# A helical minibinder against a Streptomyces dehydratase

A glycine lies exposed on a helix of the target, flanked in sequence by an aspartate and a histidine. With no side chain, it leaves the backbone open to an approaching protein. It belongs to a putative pterin-4-alpha-carbinolamine dehydratase from Streptomyces, where the binding site is a helical surface of small, hydrophobic and charged residues.

Target sequence: MPAAPLSQQEIEDHLGELPGWSLEGDRITCTYRLHSHFAALGLTAHVAAIQDELNHHSDLTLGYNTVSLSVNTHDAGGVVTENDLRLAARVTAIADGHGVR

Starting minibinder, 86 residues: SEAAKRKDRETFIAAMIQLAVLQAVLQDAEENKDYSLDKLIIIEDAINLIDKRAKKLSPKNRKIVEKKLKAFKKIFAELQEKHAQQ

Backbone model:
Amino acid sequence: MPAAPLSQQEIEDHLGELPGWSLEGDRITCTYRLHSHFAALGLTAHVAAIQDELNHHSDLTLGYNTVSLSVNTHDAGGVVTENDLRLAARVTAIADGHGVR
Amino acid sequence: SEAAKRKDRETFIAAMIQLAVLQAVLQDAEENKDYSLDKLIIIEDAINLIDKRAKKLSPKNRKIVEKKLKAFKKIFAELQEKHAQQ
């Protein structure tokens, strides 16, 4: 089934369960801080593998000791859908194990 | 085909990168005696992602990835036992 656009309220309700994720315009975003560049690289690689598995990719940015994601659904007209929330949930589930602050 | 060989090579490289990260995470957990649930979650998730990618590989490349992953699954099982003893 194609992903359906979500209302702002639906998005915000889901984000309430996802620490660090926020709605910024037509995208959801999160930035994680880690203790070292290598730790940030490790999280980046794990997130990239999740994105490949879901076939849904964010703008994923590795900084010195940060990892940032920004994502929406191109096929739905560049808005946030359940696919974006699923990615955010999957990333949230593994962030603590990588040592995010 | 040439496109299929390229896709297989790219998939193999991605799997090998995933294995390298998993190896580092496992080594860190063992050296620091970090058997926390949070650590086990990331290890298990990484293993599952590698298993799924491996199924897309040619038979030759799949066997290579699965052999390396089998060794890491054994280490993971040992970490799970350590966690259960806490």

All structures and binding effects described here are inferred by computation, not observed in experiments.

The binder's second helix supplies most of the starting interface, running from Asp38 and Lys39, beside target Asp96 and Gly97, to Lys52 and Arg53, beside target Glu53 and Asp52. Its first helix adds Gln18, against target Ala49. Each variant is compared with the parent sequence, meaning the best design so far.

## The charged edge and the centre

K52E reverses the charge of binder Lys52, a second-helix residue that lies against target Glu53 and forms a salt bridge with it. The edit is predicted to be strongly damaging. The variant has no reliably modelled position on the target, probably because two negative side chains would now face each other.

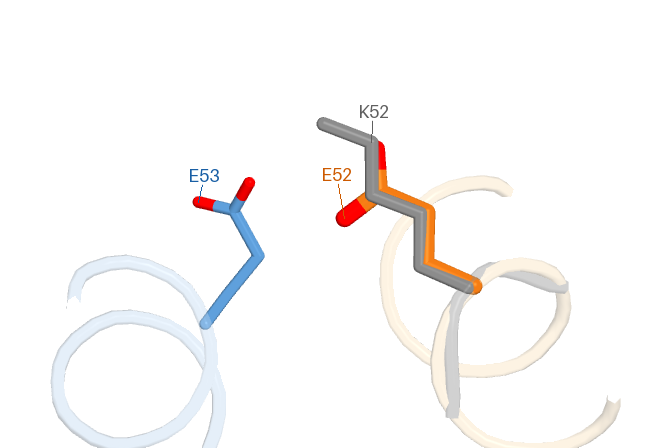
K52E is overlaid on the parent's pose near target Glu53, with the old side chain in gray, the new one in orange and the target in blue. These views use one predicted model apiece and draw its polar contacts as dashes; the description keeps to bonds found in a majority of the models.

I42A shortens binder Ile42, which reaches from the second helix to target Ile94, Gly97 and His98. This is predicted to be advantageous, and the variant becomes the parent sequence. Ala42 keeps the contacts with Ile94 and Gly97 and gives up His98. A methyl group may let the helices sit together more comfortably than a branched side chain does.

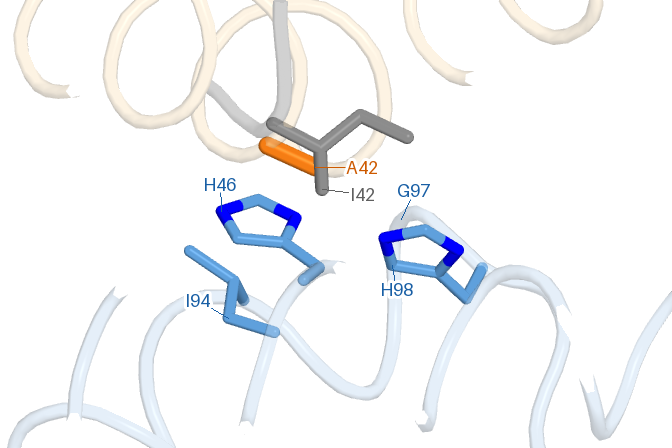
I42A is shown with target His46, Ile94, Gly97 and His98.

A42G removes that methyl group, which rests on target Ile94 and Gly97. The prediction is that this is severely damaging, so alanine stays. Binder Gly42 only grazes target His46 and Ile94. It likely leaves a gap, and glycine's flexibility may also destabilize the helix.

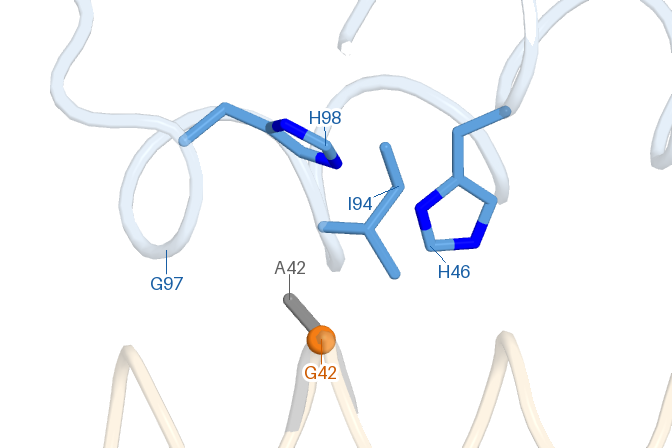
A42G appears beside target His46, Ile94, Gly97 and His98.

One turn along, D45L replaces binder Asp45, which hydrogen-bonds to target His46, forms a salt bridge with Arg90, and lies against His46 and Ile94. Leucine is predicted to be highly damaging, and no dependable complex emerges. Although similar in size to aspartate, it can make neither polar interaction, and would plausibly cover the target's histidine and arginine without offering them a partner.

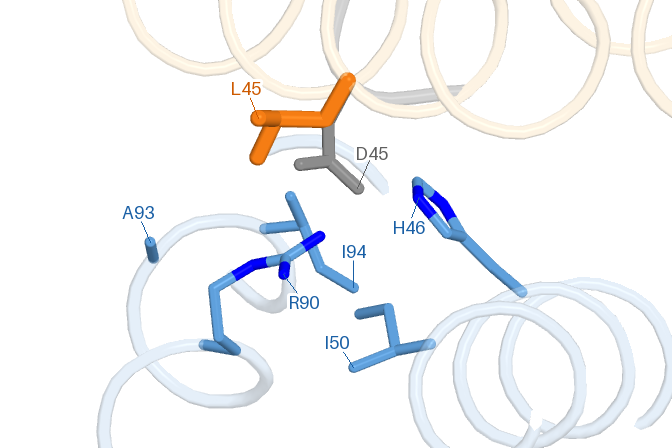
D45L is overlaid on the parent's pose among target His46, Ile50, Arg90, Ala93 and Ile94.

## Around the target's glycines

On the binder's first helix, V21Y enlarges Val21, which touches target Gly42. The edit is predicted to be damaging and is not kept. Tyr21 still touches Gly42 and also reaches target His98, forming a hydrogen bond with it. These added contacts do not explain the result, though fitting the large ring may carry a cost.

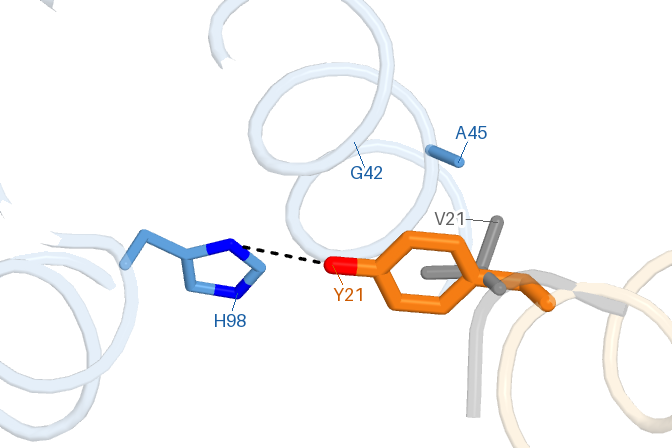
V21Y is shown with target Gly42, Ala45 and His98.

A42Y puts an aromatic ring where binder Ala42 meets target Ile94 and Gly97. This variant is predicted to be strongly damaging, and its placement on the target is uncertain. The space between the helices is probably too shallow for tyrosine.

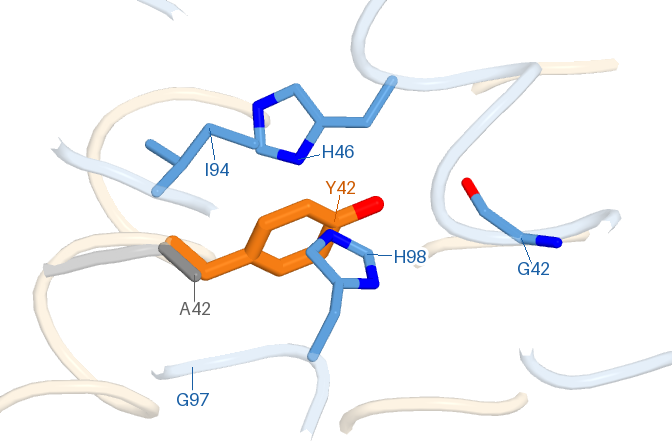
A42Y is overlaid on the parent's pose near target Gly42, His46, Ile94, Gly97 and His98.

## Target Ala49 and its acidic neighbours

R53K exchanges one positive side chain for another at binder Arg53, the second-helix residue that forms a salt bridge with target Asp52. The exchange is predicted to be tolerated, and the parent sequence is unchanged. Lys53 makes only glancing contact with Asp52, which suggests that the bridge contributes little.

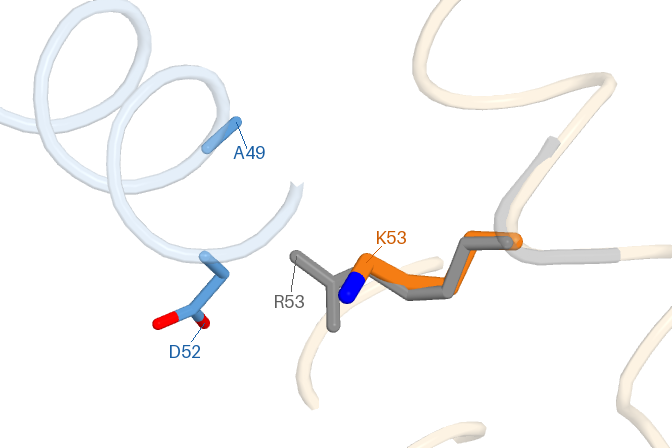
R53K appears with target Ala49 and Asp52.

L49D introduces a charge at binder Leu49, which sits on the second helix against target Ala49, Ile50 and Glu53. It is predicted to be severely damaging, with no convincing bound arrangement. Aspartate likely sacrifices hydrophobic packing while bringing a poorly solvated negative charge close to Glu53.

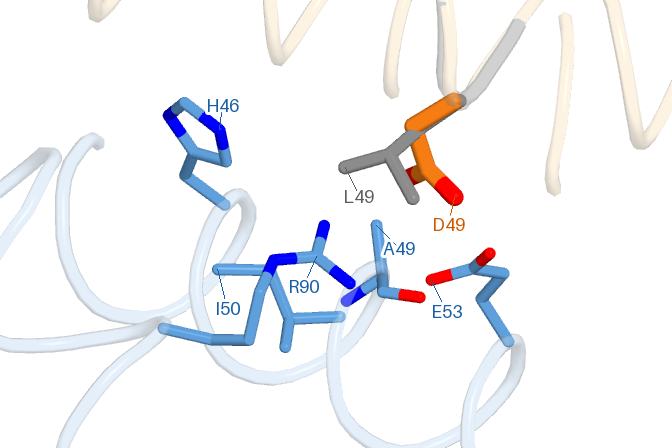
L49D is overlaid on the parent's pose among target His46, Ala49, Ile50, Glu53 and Arg90.

R53L replaces binder Arg53, still paired with target Asp52, with a hydrophobic residue. The predicted effect is damaging. Leu53 finds no lasting contact with the target, although binder Gln18 gains a hydrogen bond to the backbone of target Ala45. Since lysine is tolerated without the salt bridge, its loss alone is an unlikely explanation.

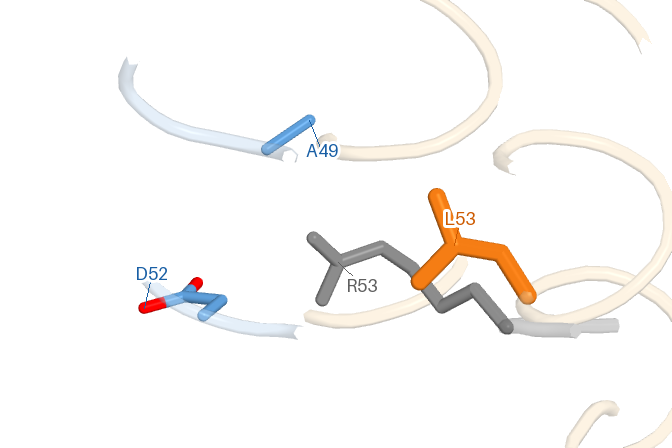
R53L is shown beside target Ala49 and Asp52.

R53I places leucine's isomer at the same position, again replacing the arginine that pairs with target Asp52. Isoleucine is predicted to be tolerated, without displacing the parent sequence. Like leucine, it has no persistent target contact, and binder Gln18 again bonds to the backbone of target Ala45. The contacts leave the difference between the isomers unexplained.

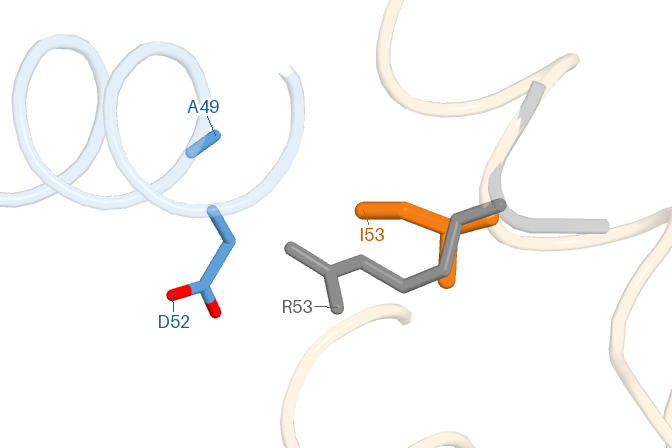
R53I is shown beside target Ala49 and Asp52.

## Along the target helix from Arg90 to His98

D38K reverses the charge of binder Asp38, which touches the similarly negative target Asp96. The reversal is predicted to be advantageous and joins I42A in the parent sequence. Lys38 lies against target Asp96 and Gly97, while binder Arg53 gains packing against target Asp52. No salt bridge appears for Lys38, so relief of charge repulsion is the likelier reason.

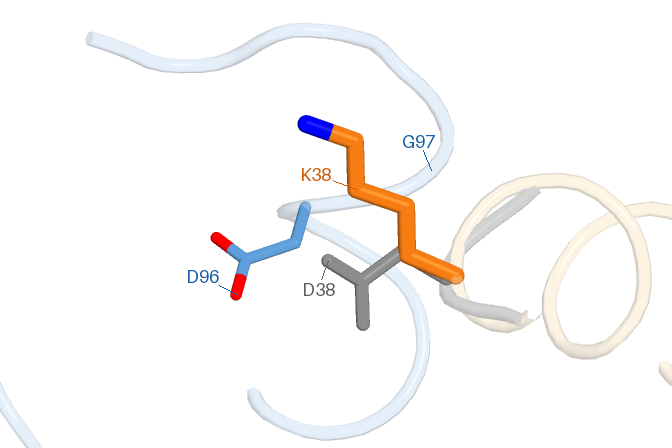
D38K appears with target Asp96 and Gly97.

D45S substitutes a small, neutral, polar residue for binder Asp45, which contacts target His46 and Ile94 and pairs with Arg90. This is predicted to be damaging, and aspartate stays. Ser45 preserves the hydrogen bond to His46 but loses the salt bridge and the packing, and binder Arg53 loses its packing against target Asp52. The surviving hydrogen bond may explain why serine costs less here than leucine does.

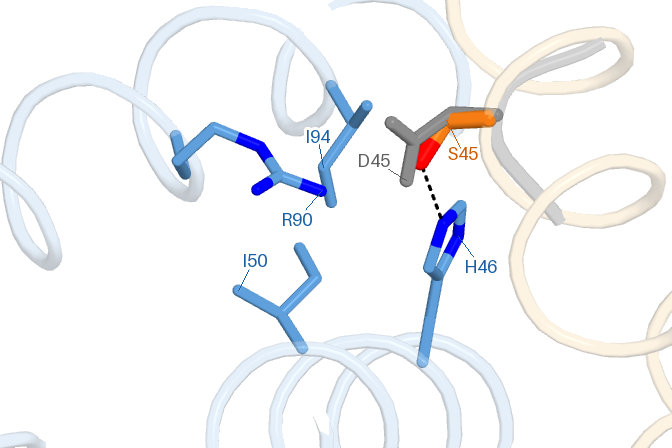
D45S is shown with target His46, Ile50, Arg90 and Ile94.

A42F adds a phenyl ring to binder Ala42, which in the current parent sequence rests on target Gly97. The edit is predicted to be highly damaging. Phe42 touches target His46, Ile94, Gly97 and His98, but binder Lys38 loses contact with target Asp96. The ring may wedge the helices apart, consistent with tyrosine and isoleucine also ranking below alanine.

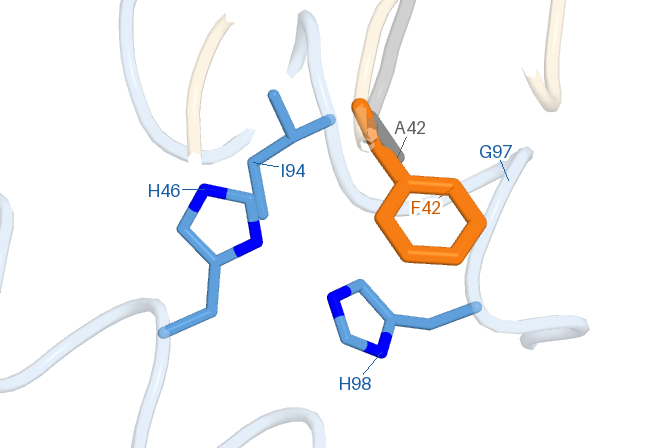
A42F appears among target His46, Ile94, Gly97 and His98.

## The rim and the binder's first helix

K52Y removes the charge of binder Lys52, which lies along target Glu53 and forms a salt bridge with it. Tyrosine is predicted to be tolerated, and the parent sequence keeps lysine. Tyr52 maintains the packing against Glu53 without the bridge. This supports repulsion, more than a lost bridge, as the problem with K52E.

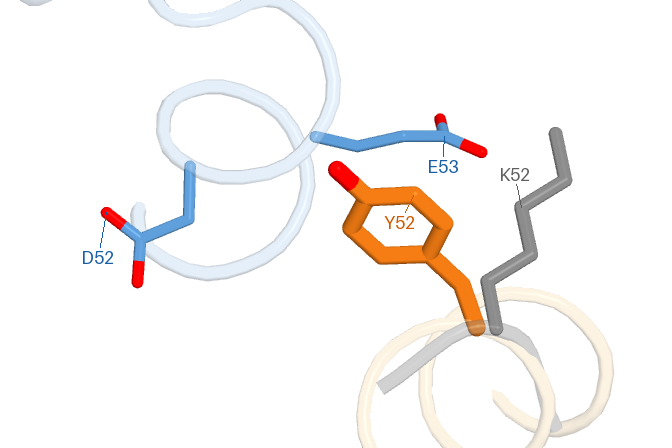
K52Y is shown with target Asp52 and Glu53.

Q18L makes binder Gln18 hydrophobic where it touches target Ala49. The predicted effect is neutral, and the edit is not carried forward. Leu18 still meets Ala49. Binder Arg53 leaves target Asp52 to touch Ala49 and hydrogen-bond to its backbone, binder Ala42 regains target Ile94, and binder Lys38 loses target Gly97. These gains and losses may roughly cancel.

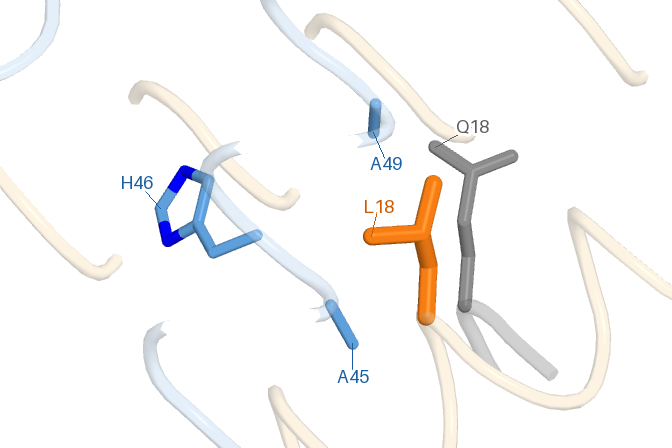
Q18L appears with target Ala45, His46 and Ala49.

V25L lengthens binder Val25, a first-helix residue that only just reaches target His98. The edit is predicted to be advantageous and enters the parent sequence. Leu25 settles against His98, and binder Ala42 regains target Ile94, while packing is lost between binder Lys38 and target Gly97 and between binder Arg53 and target Asp52. The extra reach probably fills space beside the histidine ring.

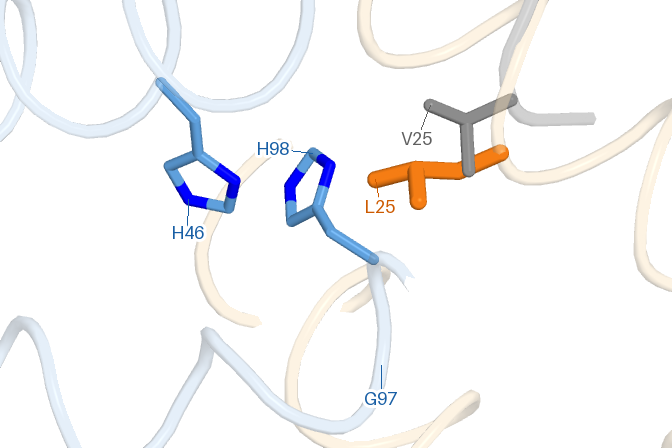
V25L is shown with target His46, Gly97 and His98.

## The whole interface

The best design carries V25L, D38K and I42A, and its predicted binding ranks far above that of the start.

Final sequence: SEAAKRKDRETFIAAMIQLAVLQALLQDAEENKDYSLKKLIAIEDAINLIDKRAKKLSPKNRKIVEKKLKAFKKIFAELQEKHAQQ

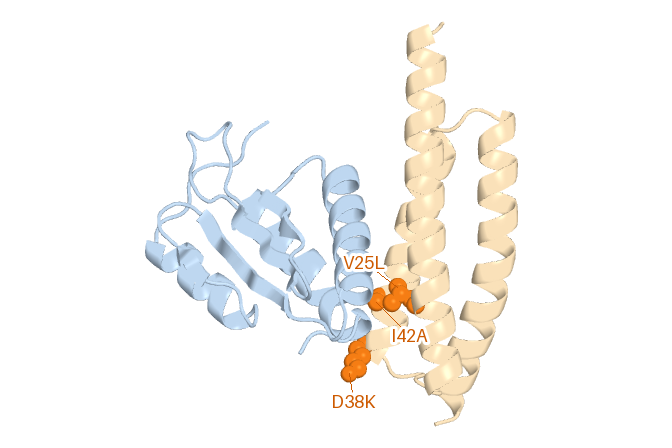
The final complex shows the target in pale blue and the binder in pale orange, with the side chains changed by V25L, D38K and I42A as orange spheres.

The predictions favor a binder whose second helix is anchored by Ala42, Asp45 and Leu49. Position 42 needs a small side chain against target Ile94 and Gly97, with alanine preferred to both glycine and larger residues. Position 45 suits a carboxylate that engages target His46 and Arg90 together. Position 49 suits a hydrophobic side chain over target Ala49 and Ile50.

Around that centre, the predictions favor leucine at binder position 25 to reach target His98, and lysine over aspartate at position 38 beside target Asp96. Binder Lys39 hydrogen-bonds to the backbone of target Gly97, although no variant tests its importance. Binder positions 18, 52 and 53 allow more variety, with leucine at 53 an unexplained exception.

The features predicted to weaken binding, and so to avoid, are negative charge at binder positions 38, 49 and 52, loss of the carboxylate at 45, glycine or an aromatic ring at 42, and tyrosine at 21. On this surface, matching size and charge appears to matter more than adding contacts.